# Fitting a nanobody to a charged helical surface

How does a binder grip a surface whose nonpolar patches lie among charged side chains? It must cover the greasy parts without stripping water from charges it cannot pair. Here a nanobody faces that problem on a mostly helical site of a conserved domain protein from delta proteobacterium NaphS2. All structures and binding outcomes below are computed predictions, not measurements.

Target sequence, possibly one domain of the protein: MDNLSNQVPDLIQDKKFDEAEAVCRKLLRQYPEEIDGLHRYAELYEAQGKNWDAAEYYRKAVAFAEKAGGFGKESVQSFRQKAEKLALAEKG

Starting nanobody: QVQLVETGGGLVQPGGSLRLSCTASGFTISGSSMTWYRQAPGKQRELVAVILGKGDRTNYTDSVRGRFTISRDNTKNMVYLQMNSLKPEDTAVYYCNVGFTSSWGQGTQVTVSS

Structure prediction before any mutation:
Amino acid sequence: MDNLSNQVPDLIQDKKFDEAEAVCRKLLRQYPEEIDGLHRYAELYEAQGKNWDAAEYYRKAVAFAEKAGGFGKESVQSFRQKAEKLALAEKG
Amino acid sequence: QVQLVETGGGLVQPGGSLRLSCTASGFTISGSSMTWYRQAPGKQRELVAVILGKGDRTNYTDSVRGRFTISRDNTKNMVYLQMNSLKPEDTAVYYCNVGFTSSWGQGTQVTVSS
């Protein structure tokens, strides 16, 4: 899981967005009990300027963290703040 | 303890209008961003509109821009969605939400059909 998840930032930096999305889908399918698929998908959409798609995946990460437990209050609030900022950033 | 109750849905013809209301209880909405989402049958819930805590900034998904208006009344602890020029693709259950949380109300059904 960690090796697969860590590929996403490198693929995003290289602008290989289709490949990054394939890894994100694999994370969601193979590791549905981990936050990584949701978090990496949010980062992928954010990097592409797809602000509302990114905001939705940050909201899903919040929902996951609240249900699973074991996440600190600051981490959950950080995801909420990202969702809000992204949702308000786009006028279109 | 936090509760959100959506009202104002109904059956309307294409081109018609509806005004949705969201009543919050168990907390004060002042200072919190508020949102409307919708979920059509067989589809994922999607963000429709957002309004900042003071009401000075709003944003909308492209498919409703120019037709829907989100507003808030912090003194009544309420959020509204004015929906004009309704289309069949607006048919969905509509939900309000606070601060991008995982807490949802029952929603209110909007059906646009000829």
């Amino acid at each position: 899981m960690d090796n697969l998840s860590n590929q996403v930032p490198d693929l995003i930096q290289d602008k290989k967005f289709d490949e990054a999305e394939a890894v994100c889908r694999k994370l969601l399918r193979q590791y549905p009990e981990e936050i990584d698929g949701l978090h990496r998908y949010a980062e992928l959409y954010e990097a592409q300027g797809k602000n509302w798609d990114a905001a939705e995946y940050y909201r899903k990460a919040v929902a996951f963290a609240e249900k699973a437990g074991g996440f600190g209050k600051e981490s959950v609030q950080s995801f909420r703040q990202k969702a809000e900022k992204l949702a308000l950033a786009e006028k279109g | 303890q936090v509760q959100l109750v959506e009202t104002g849905g109904g059956l309307v013809q294409p081109g018609g209008s509806l005004r949705l209301s969201c009543t919050a209880s168990g907390f004060t909405i002042s200072g919190s961003s508020m949102t409307w989402y919708r979920q059509a049958p067989g589809k994922q819930r999607e963000l429709v509109a957002v309004i900042l805590g003071k009401g000075d900034r709003t944003n909308y998904t492209d498919s409703v821009r120019g037709r829907f208006t989100i507003s808030r009344d912090n003194t009544k602890n309420m959020v509204y969605l004015q929906m004009n020029s309704l289309k069949p693709e607006d048919t969905a259950v509509y939900y309000c939400n606070v601060g991008f949380t995982s807490s949802w109300g029952q929603g209110t059904q909007v059906t646009v059909s000829s």

Numbering is sequential along each chain, not by an antibody scheme.

At the start, binder F100 in the CDR3 loop rests on target A83, E84 and A87, while binder S102 reaches target A63 and E66. In CDR2, V50, R57 and N59 gather around target A87 and L88, and in CDR1, S33 meets target E84. The framework also contributes: L47 and T61 lie against target W52, and Y37 and W104 against target R59.

Each candidate makes swaps in the incumbent, the best design so far, and replaces it only by coming out ahead.

## CDR1, CDR2 and the end of the target helix

The candidate S33→Y/N59→S comes out far behind in the prediction. Binder S33 hydrogen-bonds to target E84, while N59 touches target W52 and bonds to the backbone of target A87. Tyrosine may crowd the first site and serine fall short at the second, but the candidate has no reliable placement to confirm either idea.

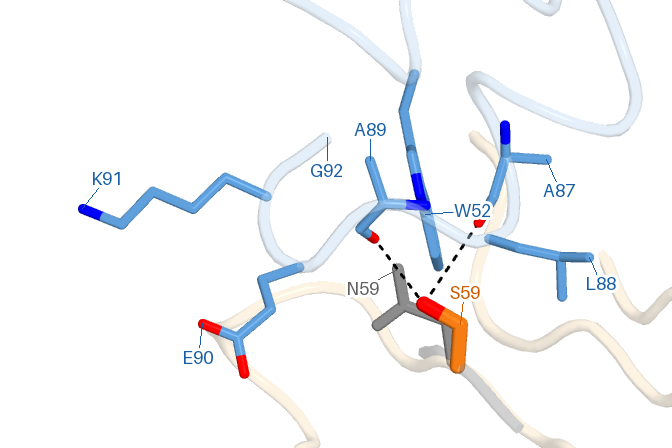
Binder N59→S near target W52 and A87, with the old side chain gray, the new one orange and target residues blue. Here and below, any dashes link polar atoms that lie close in one sampled model; only those that persist from model to model count as bonds in the text.

With L52→I/T58→D in CDR2, the design falls behind. Binder L52 only grazes target E84 and L88, and T58 has no steady partner, yet the modelled placement becomes uncertain. These sparse contacts do not explain the loss.

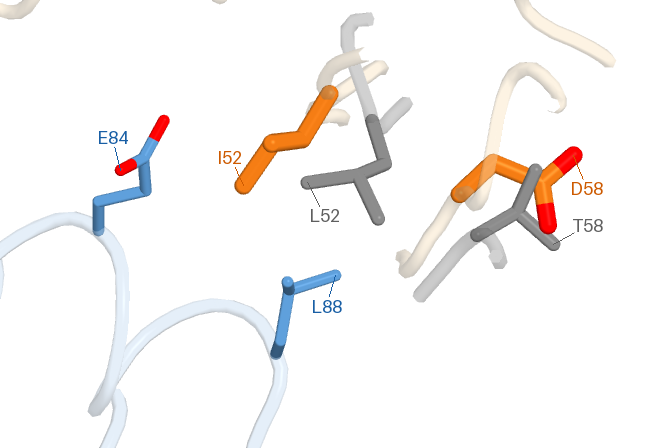
Binder L52→I/T58→D with target E84 and L88.

The prediction puts V50→I/N59→P far behind. Binder V50 fits against target A87 and L88, where isoleucine adds bulk, and proline lacks the amide that N59 offers the target backbone. Either change could account for the unsettled complex.

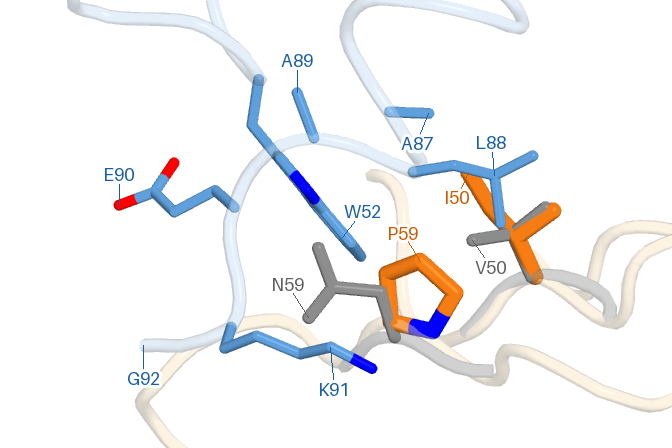
Binder V50→I/N59→P, overlaid on the incumbent's pose, near target W52, A87 and L88.

## CDR3 and the loops around target E84

S33→G/T58→S/F100→D also comes out far behind. Glycine gives up the serine bond to target E84, and aspartate replaces the ring covering target A83, E84 and A87. No dependable pose emerges, but a carboxylate beside two alanines and a glutamate would plausibly lose packing and add repulsion.

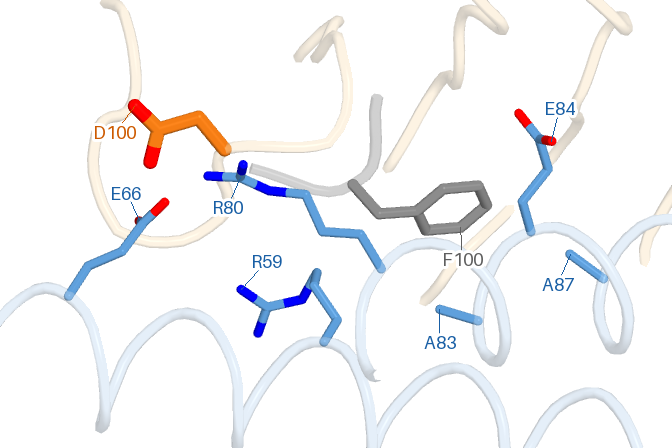
Binder F100→D, overlaid on the incumbent's pose, beside target A83, E84 and A87.

For N59→Y/F100→R/S102→W, the predicted result is far behind the incumbent. Arginine might in principle pair with target E84, but the candidate loses the phenyl ring, the amide bonded to target A87 and the hydroxyl bonded to target E66. Its position is too uncertain to show any compensation.

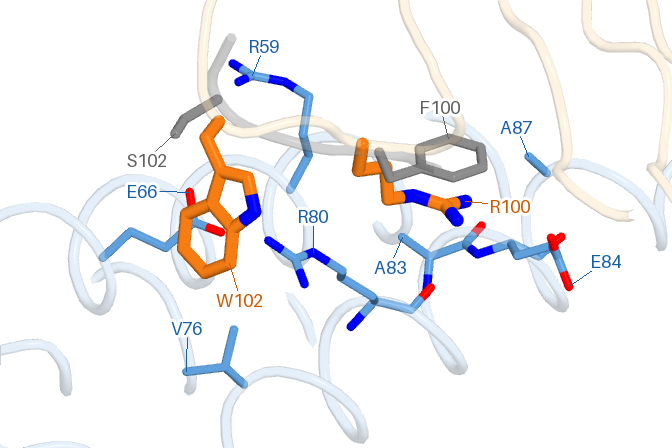
Binder F100→R/S102→W, overlaid on the incumbent's pose, near target E66, R80 and E84.

Swapping S33→K/R57→Q leaves the design far behind. Binder R57 lies against target L88 and bonds to its backbone, while S33 bonds to target E84; the replacements cannot be located with confidence. Lysine complements glutamate in charge, but may be too long for this spot.

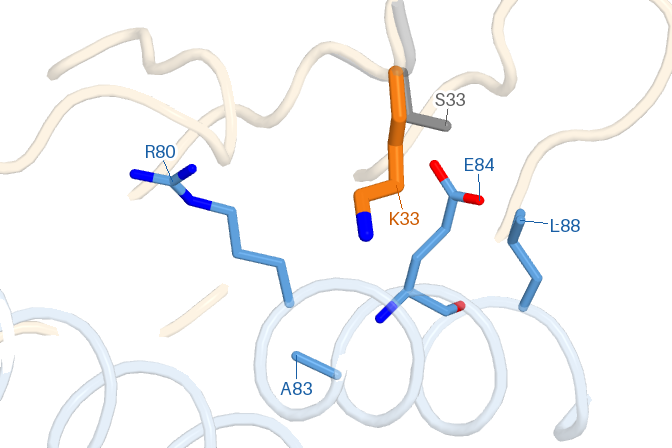
Binder S33→K, overlaid on the incumbent's pose, near target R80 and E84.

L52→Y/F100→V/S102→A trails by a wide margin in the prediction. Valine offers the target helix less surface than phenylalanine, alanine cannot keep the side-chain bond to target E66, and tyrosine enlarges a marginal CDR2 residue. Without a trustworthy pose, these remain possible causes only.

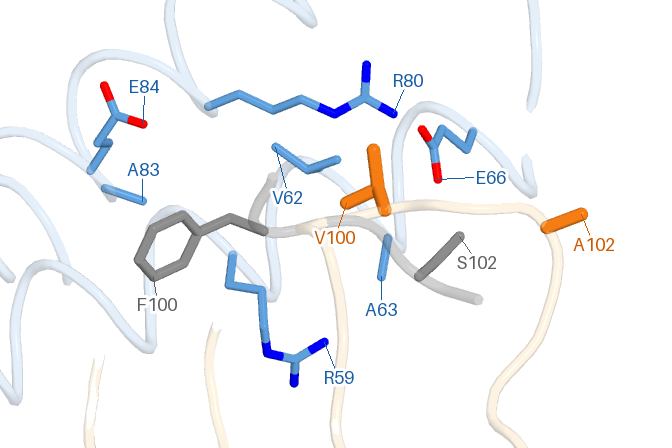
Binder F100→V/S102→A, overlaid on the incumbent's pose, near target E66, A83 and E84.

The candidate R57→F/N59→M/S102→Y lands far behind. Phenylalanine and methionine cannot donate the side-chain hydrogen bonds that reach the backbone of target L88 and A87, and tyrosine is much bulkier than the serine beside target A63. The complex is poorly defined, perhaps because greasy surface cannot substitute for directional bonds.

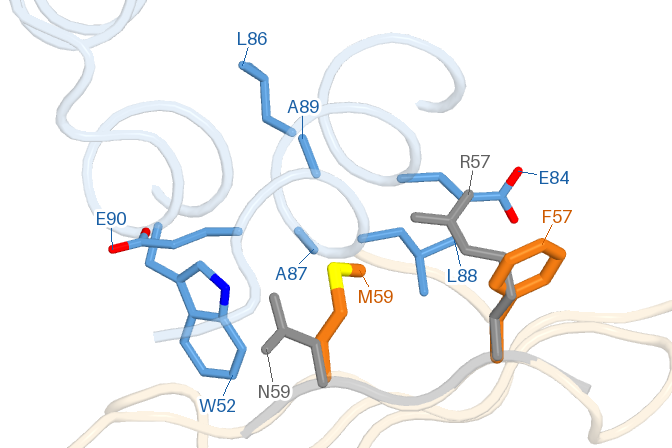
Binder R57→F/N59→M, overlaid on the incumbent's pose, near target W52, A87 and L88.

V50→F/N59→R/S102→N comes out about level in the prediction, so the starting design remains the incumbent. Binder F50 adds contact with target W52 and E84. The new arginine keeps target W52, stretches along L88 and the E90–G92 tail, and bonds to the backbone of L88 and E90. Binder N102 bonds to target R59, and binder Y37 to target E56.

In exchange, the bonds to target A87 and E66 disappear, as does the one from binder R57 to target L88. Gains and losses seem to cancel: a broader interface need not be a better one.

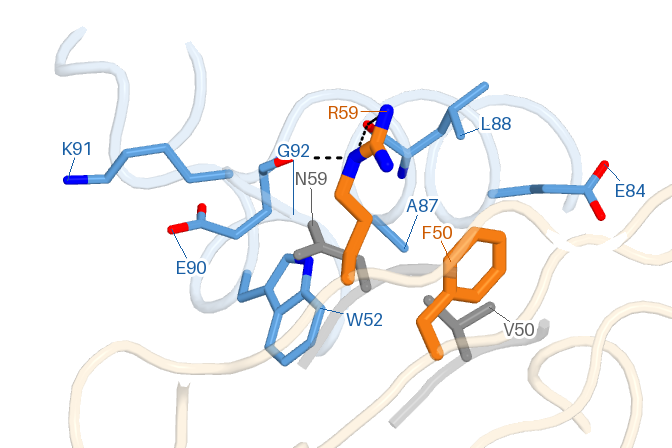
Binder V50→F/N59→R with target W52, L88, E90 and K91.

## The flanks near target E66 and L88

With T28→D/T101→S/S102→G, the candidate comes out ahead in the prediction and becomes the incumbent. Binder T101 only brushes target R59 and R80, whereas S101 bonds to target R59 through its own backbone. Binder G102 likewise uses its backbone to reach target E66, replacing the serine's bond. Nearby, the backbone of binder G99 gains a bond to target R80.

Smaller side chains may let the CDR3 main chain approach these charged groups. Binder D28 in CDR1, like the threonine before it, has no steady contact, though no single swap can be credited or excluded.

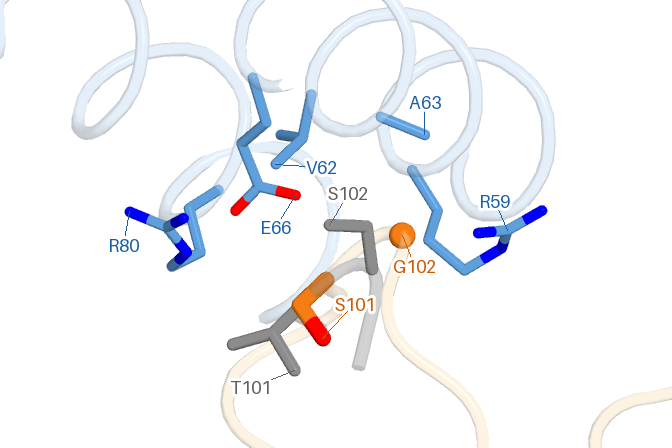
Binder T101→S/S102→G with target R59, E66 and R80.

L52→D/R57→S moves ahead in the prediction, and both swaps are carried forward. Binder L52, by now settled against target E84 and L88, gives way to an aspartate that hardly reaches them. Binder S57 loses the arginine's bond to target L88 and most of its packing, and binder S33 loses its bond to target E84. The contacts do not explain the gain, although shedding a flexible arginine and a partly exposed leucine might carry benefits of its own.

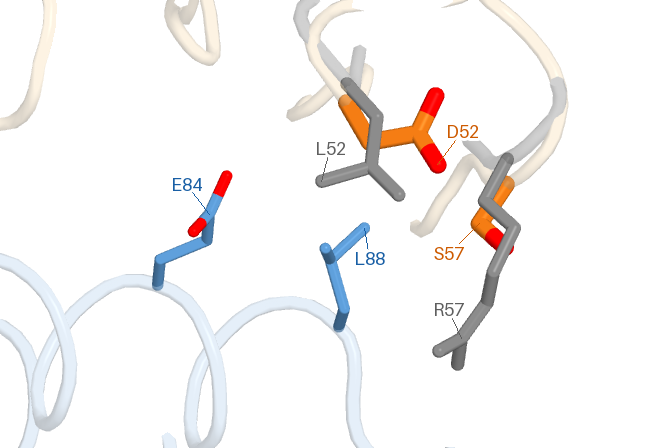
Binder L52→D/R57→S with target E84 and L88.

## CDR3 and its neighbours on the helical face

Against this new incumbent, S33→K/G102→T comes out far behind. Binder S33 still touches target E84, and the G102 backbone bonds to target E66. Both swaps add bulk at close contacts, which could be why the prediction finds no convincing arrangement.

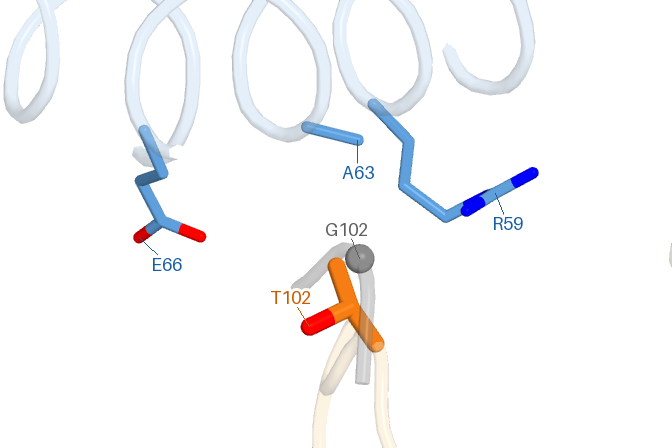
Binder G102→T near target R59, A63 and E66.

The prediction places N59→S/G99→I/S101→T far behind as well. In the incumbent, N59 bonds to the backbone of both target A87 and A89, a reach serine may lack. The other swaps add branched side chains to CDR3, where G99 skims target R80 and S101 bonds to target R59. The new contacts are unresolved, so either loop could be responsible.

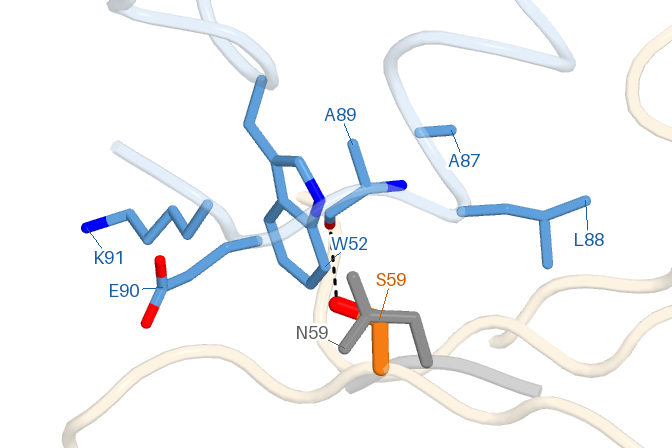
Binder N59→S near target W52, A87 and A89.

S33→A/D52→L/S101→T falls far behind. It removes a hydroxyl beside target E84, restores the earlier CDR2 leucine and adds a methyl to the residue bonded to target R59. These modest changes leave no credible pose. Two of them reverse parts of earlier gains, but their effects cannot be separated.

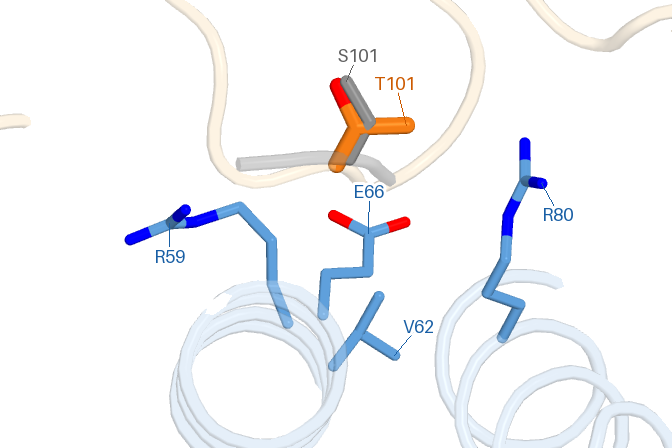
Binder S101→T near target R59, V62 and R80.

With F100→I/S101→W/G102→Y, the design is far behind in the prediction. Binder F100 now spans target R59, A83, E84 and A87, a surface isoleucine may cover poorly. The two new aromatics could also push the loop's backbone away from target R59 and E66, though the placement is too doubtful to tell.

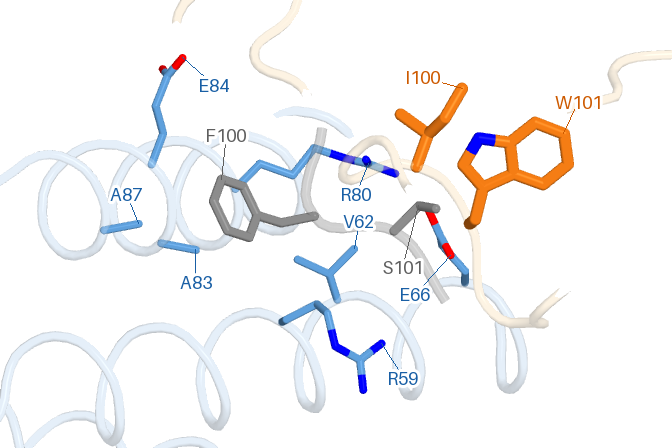
Binder F100→I/S101→W, overlaid on the incumbent's pose, near target R59, R80 and A83.

## Side chains facing target E84, L88 and E66

The CDR1 pair I29→V/S33→A comes out ahead in the prediction and takes over as incumbent. Binder position 29 has no steady target contact before or after, and A33 rests on target E84 as serine did. Since that serine has already lost its hydrogen bond, alanine may keep the fit without burying an unpaired hydroxyl; V29 might instead help shape the loop. The earlier loss involving S33→A therefore probably reflects its companion swaps.

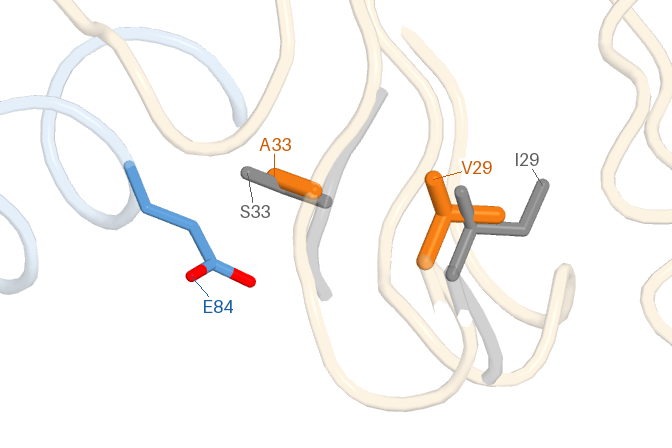
Binder I29→V/S33→A with target E84.

S57→Y/N59→W drops far behind. Binder S57 scarcely meets target L88, but N59 both touches target W52 and bonds to the backbone of A87 and A89. Tryptophan is unlikely to reproduce that compact amide's geometry, and no well-defined complex is predicted.

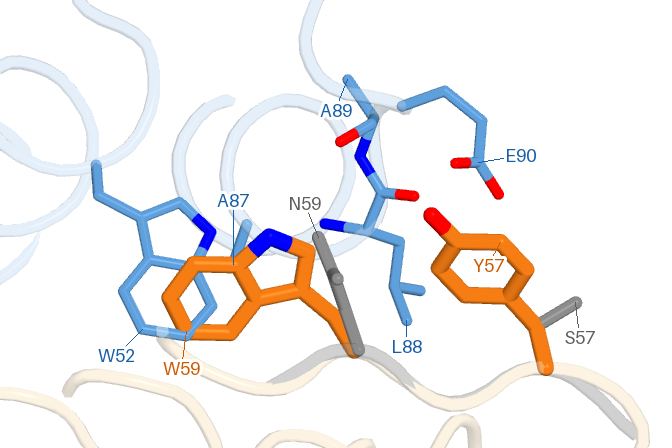
Binder S57→Y/N59→W, overlaid on the incumbent's pose, near target W52, A87 and L88.

The candidate S57→L/S101→T/G102→S comes out behind in the prediction. Binder L57 remains marginal at target L88. Binder S102 keeps the backbone bond to target E66 and adds a side-chain bond there, plus contact with target A63. Binder T101, however, loses the backbone bond to target R59, which may outweigh those additions.

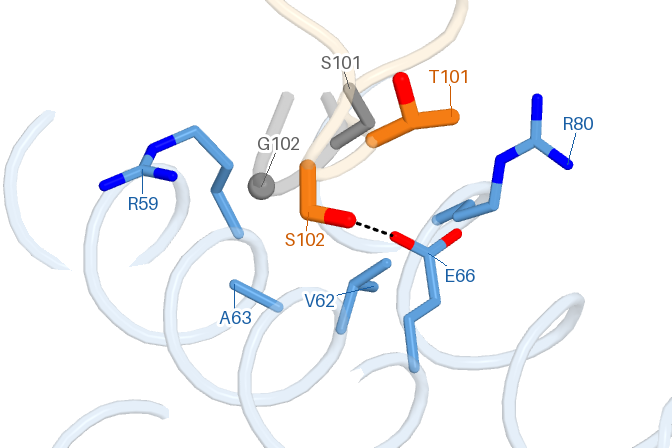
Binder S101→T/G102→S with target R59, A63 and E66.

A33→P/V50→T/G53→S ends up far behind the incumbent. Binder P33 still meets target E84, T50 still meets target A87 and L88, and S53 loses only a faint touch on target E84. Binder T61 even gains a bond to target K91. The contacts leave the loss unexplained, though a hydroxyl against a nonpolar patch or a proline constraining CDR1 could be costly.

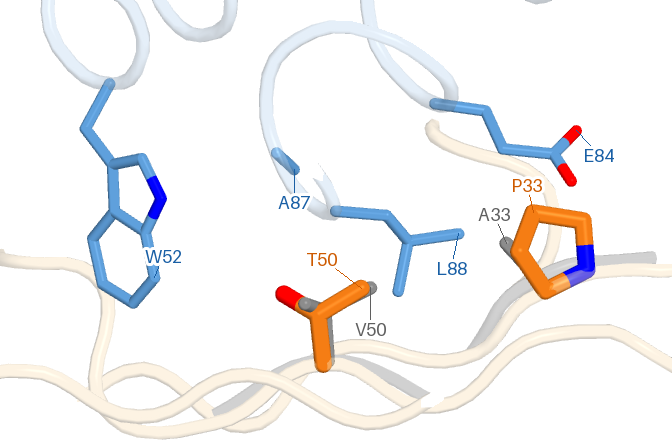
Binder A33→P/V50→T with target E84, A87 and L88.

## The whole interface

The best design carries T28→D/I29→V/S33→A/L52→D/R57→S/T101→S/S102→G. It comes out far ahead of the start in the prediction, and its interface is modelled with moderate confidence.

Final sequence: QVQLVETGGGLVQPGGSLRLSCTASGFDVSGSAMTWYRQAPGKQRELVAVIDGKGDSTNYTDSVRGRFTISRDNTKNMVYLQMNSLKPEDTAVYYCNVGFSGSWGQGTQVTVSS

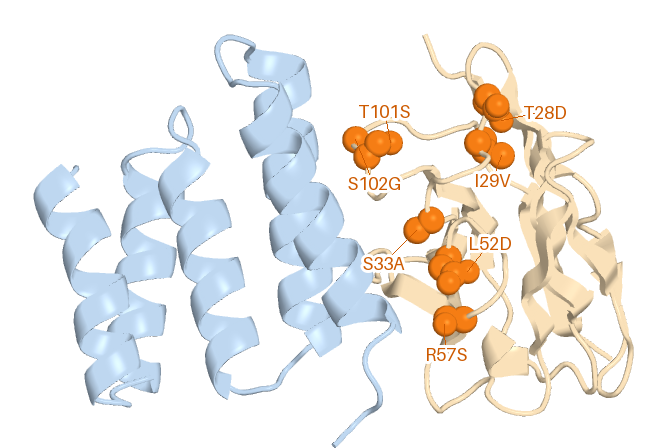
The final complex, with the target pale blue, the binder pale orange and side chains that differ from the start as orange spheres.

The predictions favor a nonpolar centre: aromatic F100 across target R59, A83, E84 and A87, compact V50 on target A87 and L88, and small A33 against target E84. The binder's framework supports it, with L47 and T61 on target W52, W104 on target R59, and D62 in a salt bridge with target K91.

Around that centre, they favor hydrogen bonds involving main chain. Binder N59 reaches the backbone of target A87 and A89, and of its replacements only arginine appears in a candidate that keeps level. Small S101 and G102 present their own backbone to target R59 and E66. Binder positions 52 and 57 can be short and polar.

Because the swaps come in groups, the warnings are patterns rather than isolated effects. The predictions disfavor designs that replace F100, put long or bulky residues at binder position 33, discard the hydrogen bonding of binder position 59, or crowd CDR3 positions 101 and 102 with threonine or aromatic rings.